# Minibinder edits against a gammaproteobacterial cytidine deaminase

Target, cytidine deaminase from Gammaproteobacteria: MSANTTNNDINWQQLHKKAEQACEHAYAPYSHFKVGAALVSDDDQVFTGCNVENASYGLTVCAERNCIATAVGQGIRHIKALVVFTAQKQLTSPCGACRQVIAEFMQPNAHISLVNHLGESKKWRVSDLLPDAFTPQSLKNASYSSPSTAQEKGQS

Starting binder, 83 residues: SSEEDLEEVVNMLIYMIYHHQGNIDQAVQFLREFIEENDDNEDLKLLMKIIQKRMKKKGLPPQLVEDLQYFYDMVKEALEARQ

Folding the sequences together gives this model.
């Protein structure tokens, strides 16, 4: 019973607001692309994070990983939901590195929501994100309405 | 309308490099597809201007300036090939 939670048990509105608030603190002087994240643990604690860019590309921390690291630093080991908020139209799925970190702490049936500044959103299970790679085509397809590129990539 | 949208394209290109820890391949592929699907040469010229303006900002990491120059050259070469 590692994730004794369904999509209906999650206060998504609260998490969306928290992620949006965290996004305001993003440090993205190079890309200007601000991202916030919020999660809730199995014991109902909420944590937030934002992307923090660095002059050295490899030292940049994405919002999802920053959020998770903050929670783990407080002793959390099990996360039941994650929201990623972007301050621009393009819905951006987690990159491969972020998906690996997410999978370490979230069960395959746990839910992730991606939301943009226009209120467009999409929810997935963690398992939906792991089969697919981040690609330029998936970004182009998501720019209008569709958040997941996994469904389209499977047909190549 | 189009200037704001093209600023977001540049923002996305830079973000993709950072999101992939300095691996530029995803951003390059995205830009290539953007160029192929954009028939409007004035949009591509404006994109070049926006990239060039971004490169001139103080405090940019040298590697980012080099990557932005690479994007600029990609768009320039594509425009020259159309003419």
């Amino acid at each position: 019973m590692s994730a004794n939670t369904t999509n209906n048990d999650i206060n998504w509105q609260q998490l969306h607001k928290k992620a949006e608030q965290a996004c305001e603190h993003a440090y993205a002087p190079y890309s200007h692309f601000k991202v916030g994240a919020a999660l809730v643990s199995d014991d109902d604690q909420v944590f937030t994070g934002c992307n923090v860019e660095n002059a050295s590309y490899g030292l940049t921390v994405c919002a999802e990983r920053n959020c998770i690291a903050t929670a783990v630093g407080q002793g959390i080991r099990h996360i039941k939901a994650l929201v990623v908020f972007t301050a621009q139209k393009q819905l951006t799925s987690p990159c491969g590195a972020c998906r690996q970190v997410i999978a370490e702490f979230m069960q395959p049936n746990a839910h992730i929501s991606l939301v943009n500044h226009l209120g467009e959103s999409k929810k997935w299970r963690v398992s939906d994100l792991l089969p697919d790679a981040f690609t330029p085509q998936s970004l182009k397809n998501a720019s209008y309405s569709s958040p997941s590129t996994a469904q389209e990539k499977g047909q190549s | 309308s189009s200037e704001e949208d093209l600023e977001e394209v540049v923002n996305m290109l830079i973000y993709m490099i950072y999101h992939h820890q300095g691996n530029i391949d995803q951003a390059v592929q995205f830009l290539r597809e953007f160029i192929e699907e954009n028939d409007d040469n004035e949009d591509l010229k404006l994109l070049m201007k926006i990239i060039q303006k971004r490169m001139k900002k103080k405090g940019l990491p040298p590697q980012l300036v080099e990557d932005l120059q690479y994007f600029y050259d990609m768009v320039k070469e594509a425009l020259e090939a159309r003419q």

The site consists largely of target loops, including Y30–F33 and Q88–T92, along with V35 on a strand and Y57 in a helix. Binder helix 1 runs across it, from D5 beside target K89 to H19 beside target C95. Binder helix 3 reaches target H32, and helix 4 lies against target Y57.

All structures and binding effects here are computed, not measured in a laboratory. Each mutant is built on the best design so far, called the reference, and compared with it. The starting binder is the first reference.

## Y18I/Q26P/E37I

With Y18I/Q26P/E37I, the binder is predicted to hold the target about as tightly as the reference does. On helix 1, isoleucine keeps the tyrosine's packing against target Y30, E53, Y57 and T60, but loses its hydrogen bond to the target N54 backbone. Hydrogen bonds gained elsewhere, to target Q88 and Y57, may compensate. Both helix 2 edits lie away from the interface. The reference stays.

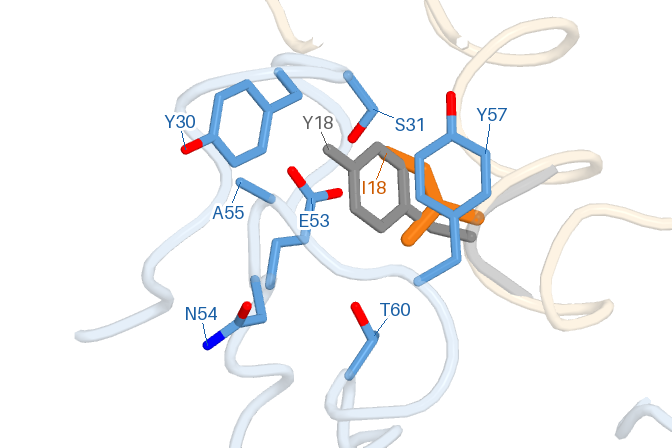
Y18I near target Y30, E53, Y57 and T60, with the old side chain gray, the new one orange and target residues blue. Only one of the repeated predictions is pictured each time, with dashes for its possible hydrogen bonds; a bond that most other predictions lack is treated as absent in the text.

## I14F/Q63M

The expectation is that I14F/Q63M greatly weakens binding. Binder I14 touches target Y30 and S31, whereas phenylalanine keeps only S31. On helix 4, methionine meets target Y57 as glutamine did. Binder H19 and R54 also lose their hold on target C95 and H32, respectively. The bulky ring may displace helix 1, though neither edit is tested alone.

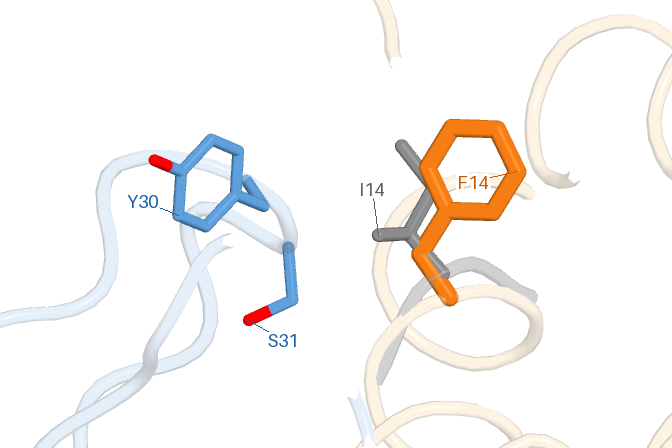
I14F beside target Y30 and S31.

## R54Y

Once R54Y is introduced, the design becomes a weaker binder in the prediction. The arginine on helix 3 rests against target H32, which tyrosine only grazes. A long, flexible side chain probably reaches this loop more easily than a rigid ring, and a new contact between binder H19 and target P94 does not make up the loss.

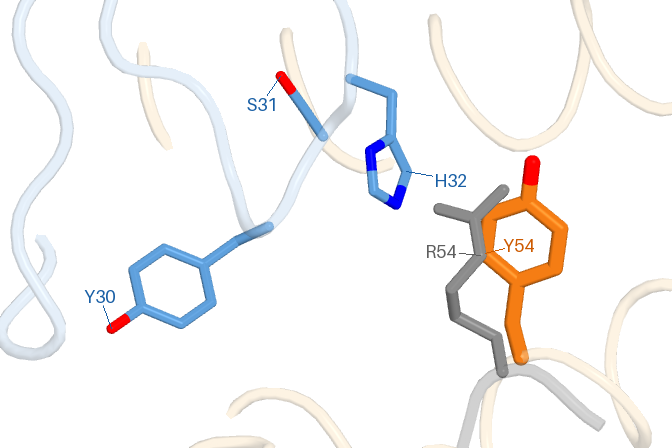
R54Y near target Y30, S31 and H32.

## N11L

N11L underperforms the reference in predicted binding. Position 11 on helix 1 trades its contact with target S31 for one with H32, and binder R54 gains a hydrogen bond to that histidine. The contacts do not explain the decline, although leucine does give up an amide's ability to hydrogen-bond beside a polar loop.

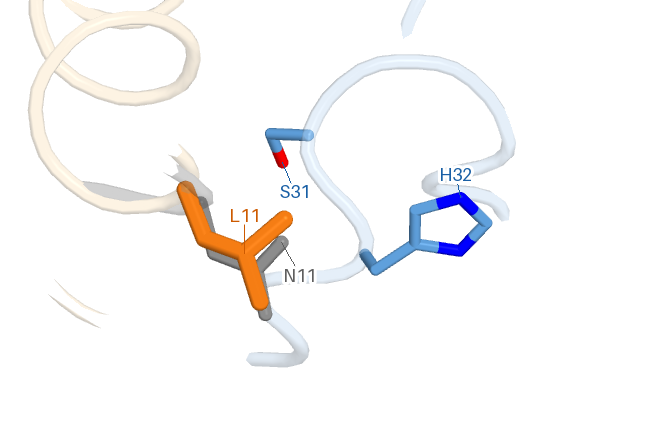
N11L beside target S31 and H32.

## E8D/I14Q/Y15W

With E8D/I14Q/Y15W, the binder is predicted to hold the target far more loosely. The original helix 1 residues meet target Q88, Y30/S31 and F33/V35, respectively. The edits shorten an acid, make a hydrophobic position polar and enlarge a ring. The mutant cannot be placed reliably on the target, so its contacts are unknown and no single edit can be blamed.

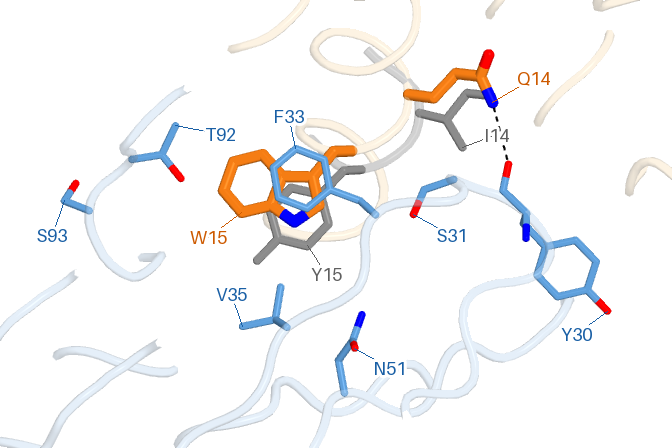
Y15W and I14Q near target Y30, S31, F33 and V35.

## Y15I/Q21E

Y15I/Q21E is expected to weaken binding sharply. Isoleucine removes the ring lying against target F33 and V35, while glutamate puts a charge on the binder loop next to target G58. Either could be costly, and the model finds no trustworthy arrangement that would distinguish them.

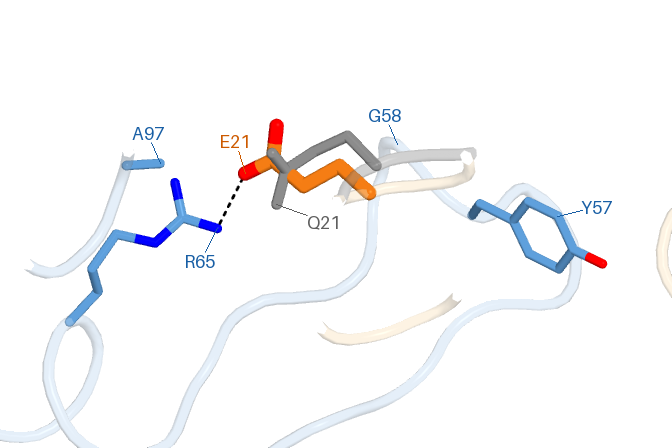
Q21E near target Y57, G58 and R65.

## Y15V

Once Y15V is introduced, the design becomes a far weaker predicted binder, again with no dependable placement on the target. This time the loss belongs to position 15 alone. Valine is hydrophobic but short and branched, and probably cannot fill the space that tyrosine occupies against target F33 and V35.

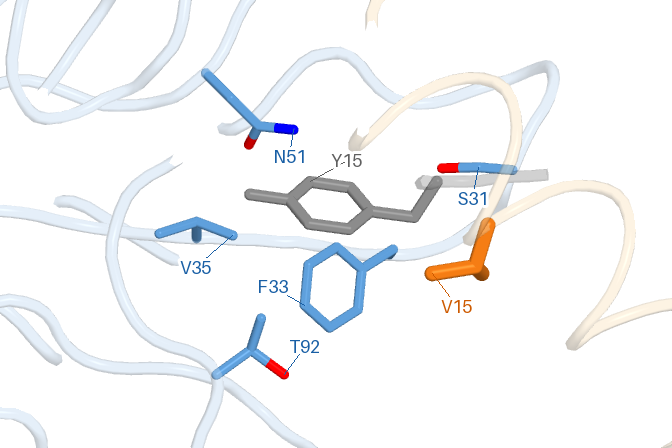
Y15V near target F33, V35 and T92.

## Y15F

Y15F roughly matches the reference in predicted binding. Phenylalanine preserves the contacts with target F33 and V35, so the hydroxyl appears dispensable. Together with the valine result, this suggests that the position needs the size and flat face of a six-membered ring. The reference keeps Y15.

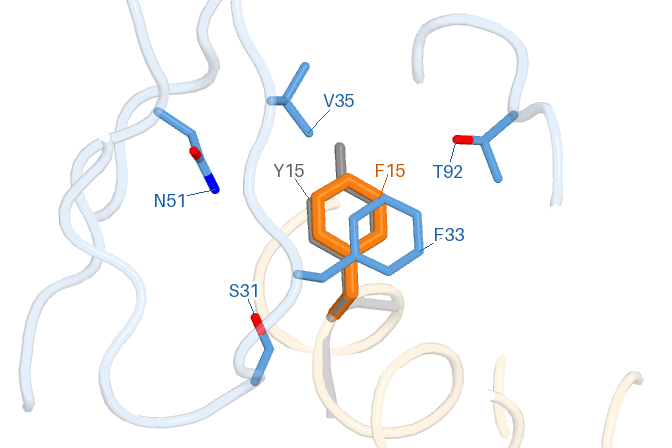
Y15F near target F33, V35 and T92.

## K57E

With K57E, the binder is predicted to hold the target more tightly. Lysine, in the binder loop after helix 3, only brushes target H32, while glutamate hydrogen-bonds to it. A carboxylate is a natural acceptor for a histidine NH. Binder E8 and N11 also gain hydrogen bonds to target Q88, so the benefit may extend beyond this pair. This mutant becomes the reference.

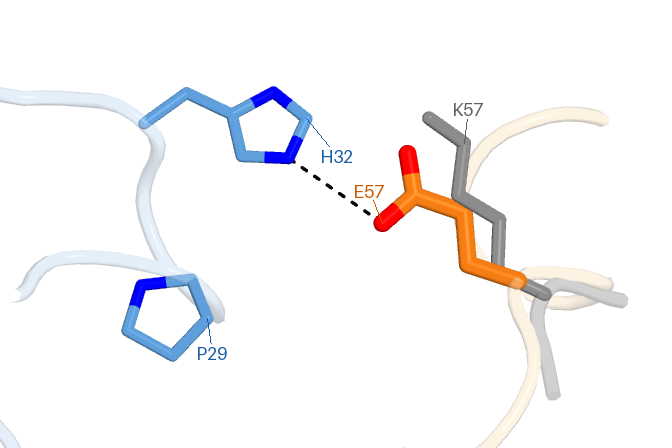
K57E near target P29 and H32.

## I14A/I51L

The expectation is that I14A/I51L strengthens binding. Alanine keeps the contact with target S31 and gives up Y30, which binder L60 now touches. Binder N11 leaves target S31, and position 51 on helix 3 has no lasting target contact in either form. A smaller residue at 14 may let the target loop settle closer, but I51L could contribute through the binder's own packing. Both edits carry forward.

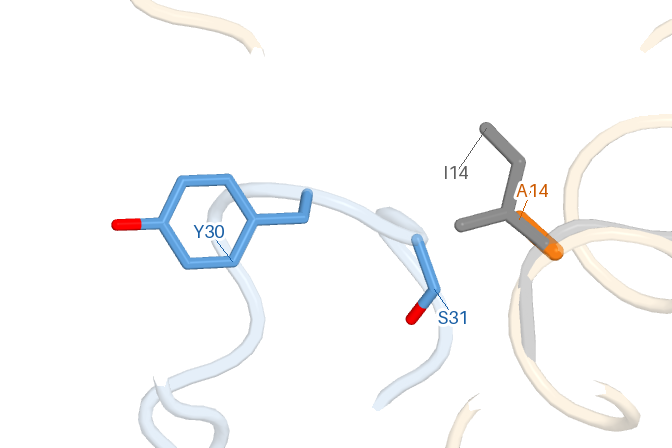
I14A beside target Y30 and S31.

## E8L/E57F/Q63L

Once E8L/E57F/Q63L is introduced, the design becomes a much weaker predicted binder. Leucine at 8 loses the glutamate's hydrogen bonds to target Q88 and K89. Phenylalanine touches target H32 without hydrogen-bonding, and leucine at 63 scarcely reaches target Y57. The salt bridge from binder D5 to target K89 also disappears. Hydrophobic side chains seem poor substitutes at these polar contacts.

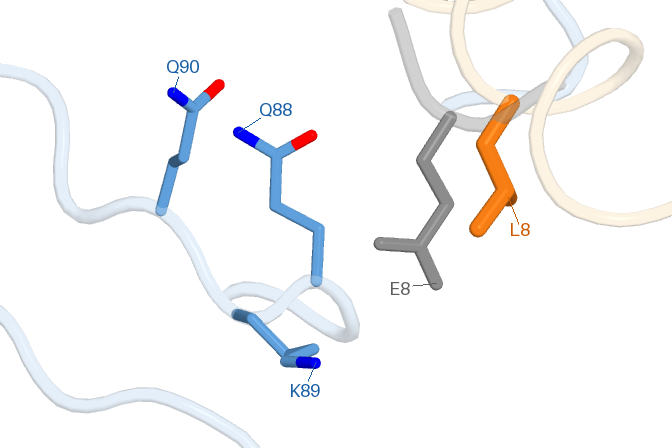
E8L near target Q88, K89 and Q90.

## G22S/E57K/Q63S

G22S/E57K/Q63S falls far below the reference in predicted binding. Both serines touch target Y57, where the loop glycine made only slight contact, and position 63 adds a backbone hydrogen bond. However, lysine meets target H32 without the glutamate's hydrogen bond, and binder H19 moves from target C95 toward N51 and T60. Undoing K57E plausibly accounts for part of the loss.

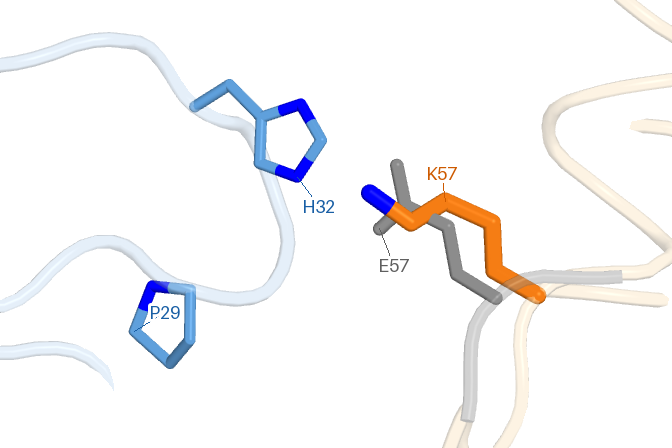
E57K near target P29 and H32.

## H19W/L64V

With H19W/L64V, the binder is predicted to hold the target more loosely. Binder H19 hydrogen-bonds to the backbone of target S93 and C95. Tryptophan loses those bonds and instead lies against target T60, V61, C62 and C95. On helix 4, the shorter valine still touches target Y57 but loses Y30 and the backbone hydrogen bond to Y57. The larger ring's added surface apparently cannot offset these losses.

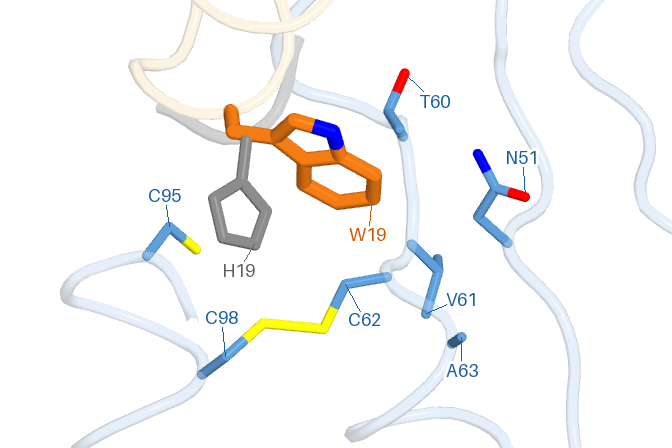
H19W near target T60, V61, C62 and C95.

## E8K/Q21H/D67M

E8K/Q21H/D67M is expected to weaken binding severely. Lysine keeps the contacts with target Q88 but loses the hydrogen bond to the K89 backbone. The neighboring binder D5 loses its salt bridge, perhaps because of the added positive charge. Histidine at 21 gains a hydrogen bond to the target Y57 backbone, while methionine gives up the one that binder D67 made to that tyrosine.

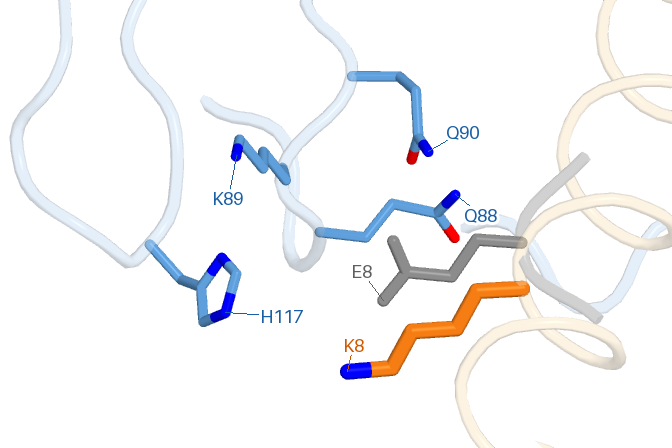
E8K near target Q88, K89 and Q90.

## A14D/H20N

Once A14D/H20N is introduced, the design becomes a far weaker predicted binder. Aspartate still touches target S31, but binder L60 loses target Y30. At the end of helix 1, asparagine only skims target C95 and G96, where histidine rested on C95. Confining a charge at position 14 may be costly, though H20N could share the blame.

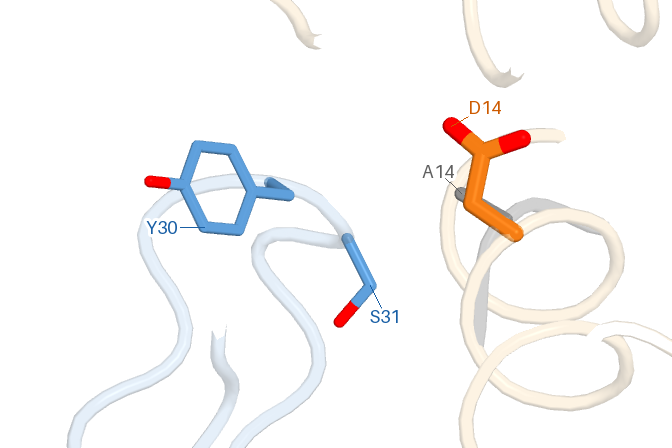
A14D beside target Y30 and S31.

## R54A/D67E

R54A/D67E underperforms the reference in predicted binding. Alanine is too short to reach target H32, and glutamate barely meets target Y57, to which aspartate was hydrogen-bonded. Binder E8 and N11 also lose hydrogen bonds to target Q88. As with R54Y, losing the arginine's reach is a likely cause, but here it is not isolated.

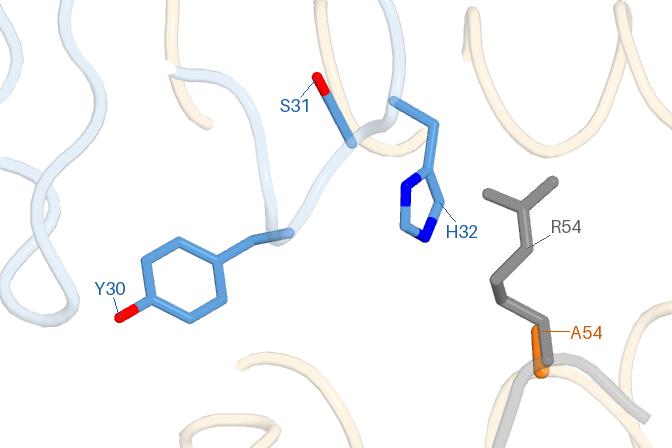
R54A near target Y30, S31 and H32.

## E8L/N11D/G22Q

With E8L/N11D/G22Q, the binder is predicted to hold the target much more loosely. Leucine touches target F33, Q88 and K89 but makes none of the glutamate's hydrogen bonds. Aspartate loses the asparagine's bond to target Q88, consistent with its lack of a side-chain donor, and draws back from H32 and F33. Glutamine at 22 adds contact with target Y57, while binder H19 and L60 lose target C95 and Y30, respectively.

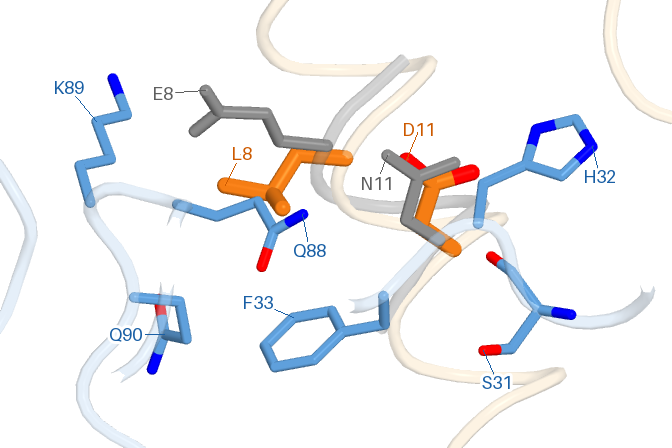
E8L and N11D near target H32, F33, Q88 and K89.

## A14I/E57K

The expectation is that A14I/E57K weakens binding. Both edits restore starting residues. Isoleucine regains target Y30 as binder L60 loses it, reversing the earlier exchange. Lysine also hydrogen-bonds to target H32 in this model, so that bond alone cannot explain the preference for glutamate. Charge may matter as well.

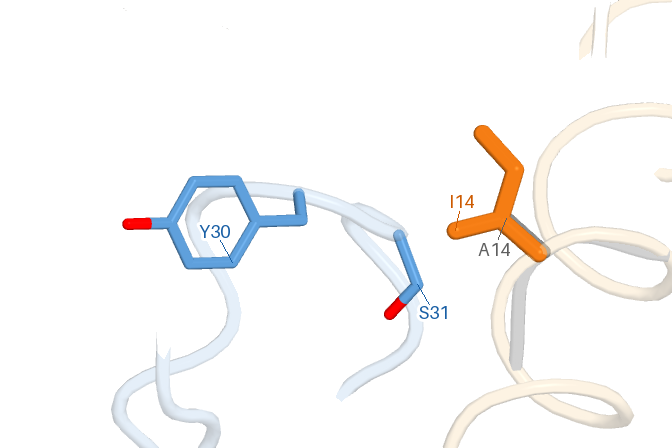
A14I beside target Y30 and S31.

## L6M/Y18I/D67E

Once L6M/Y18I/D67E is introduced, the design becomes a tighter predicted binder. Isoleucine keeps the tyrosine's contacts with target Y30, E53, Y57 and T60 and adds S31. Glutamate preserves the hydrogen bond to target Y57, and position 6 on helix 1 stays off the interface. Binder H19 leaves target C95 for N51 and T60 and hydrogen-bonds to E53, perhaps using room freed at position 18.

Y18I and D67E each appeared earlier in mutants that brought no gain, so the benefit may depend on context. All three edits carry forward.

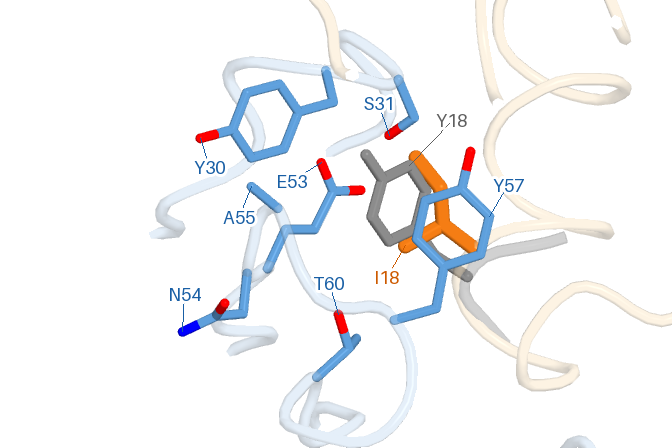
Y18I near target Y30, S31, E53, Y57 and T60.

## Final design

The best design carries L6M/I14A/Y18I/I51L/K57E/D67E. It is predicted to bind far better than the starting binder, with a confidently modelled interface.

Final sequence: SSEEDMEEVVNMLAYMIIHHQGNIDQAVQFLREFIEENDDNEDLKLLMKILQKRMKEKGLPPQLVEELQYFYDMVKEALEARQ

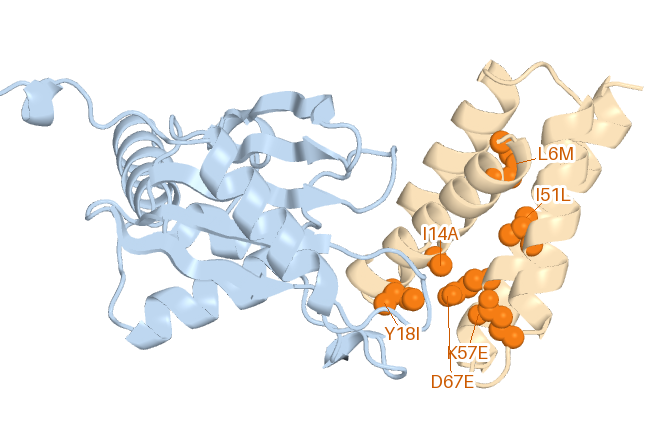
The final complex, with the target pale blue, the binder pale orange and side chains that differ from the start as orange spheres.

## What the target wants

The predictions favor a helix 1 with tyrosine or phenylalanine at 15, against target F33 and V35. Alanine suits position 14 beside target S31, and isoleucine at 18 fits among target Y30, Y57 and T60, although both were adopted alongside other edits. Binder L60, P61 and L64 complete the packing around target Y30.

Around these hydrophobic contacts, the predictions favor polar partners. Binder D5, E8 and N11 engage target Q88 and K89, and a long R54 and an acidic E57 meet target H32. Binder H19 hydrogen-bonds to target E53, H20 rests on target C95, and an acid at 67 hydrogen-bonds to target Y57.

The clearest changes to avoid are valine at 15, leucine at 11 and tyrosine at 54, each predicted to weaken binding on its own. Combined edits also argue, less firmly, against bulky or polar residues at 14, tryptophan at 19, and removing the acids at 8 and 57.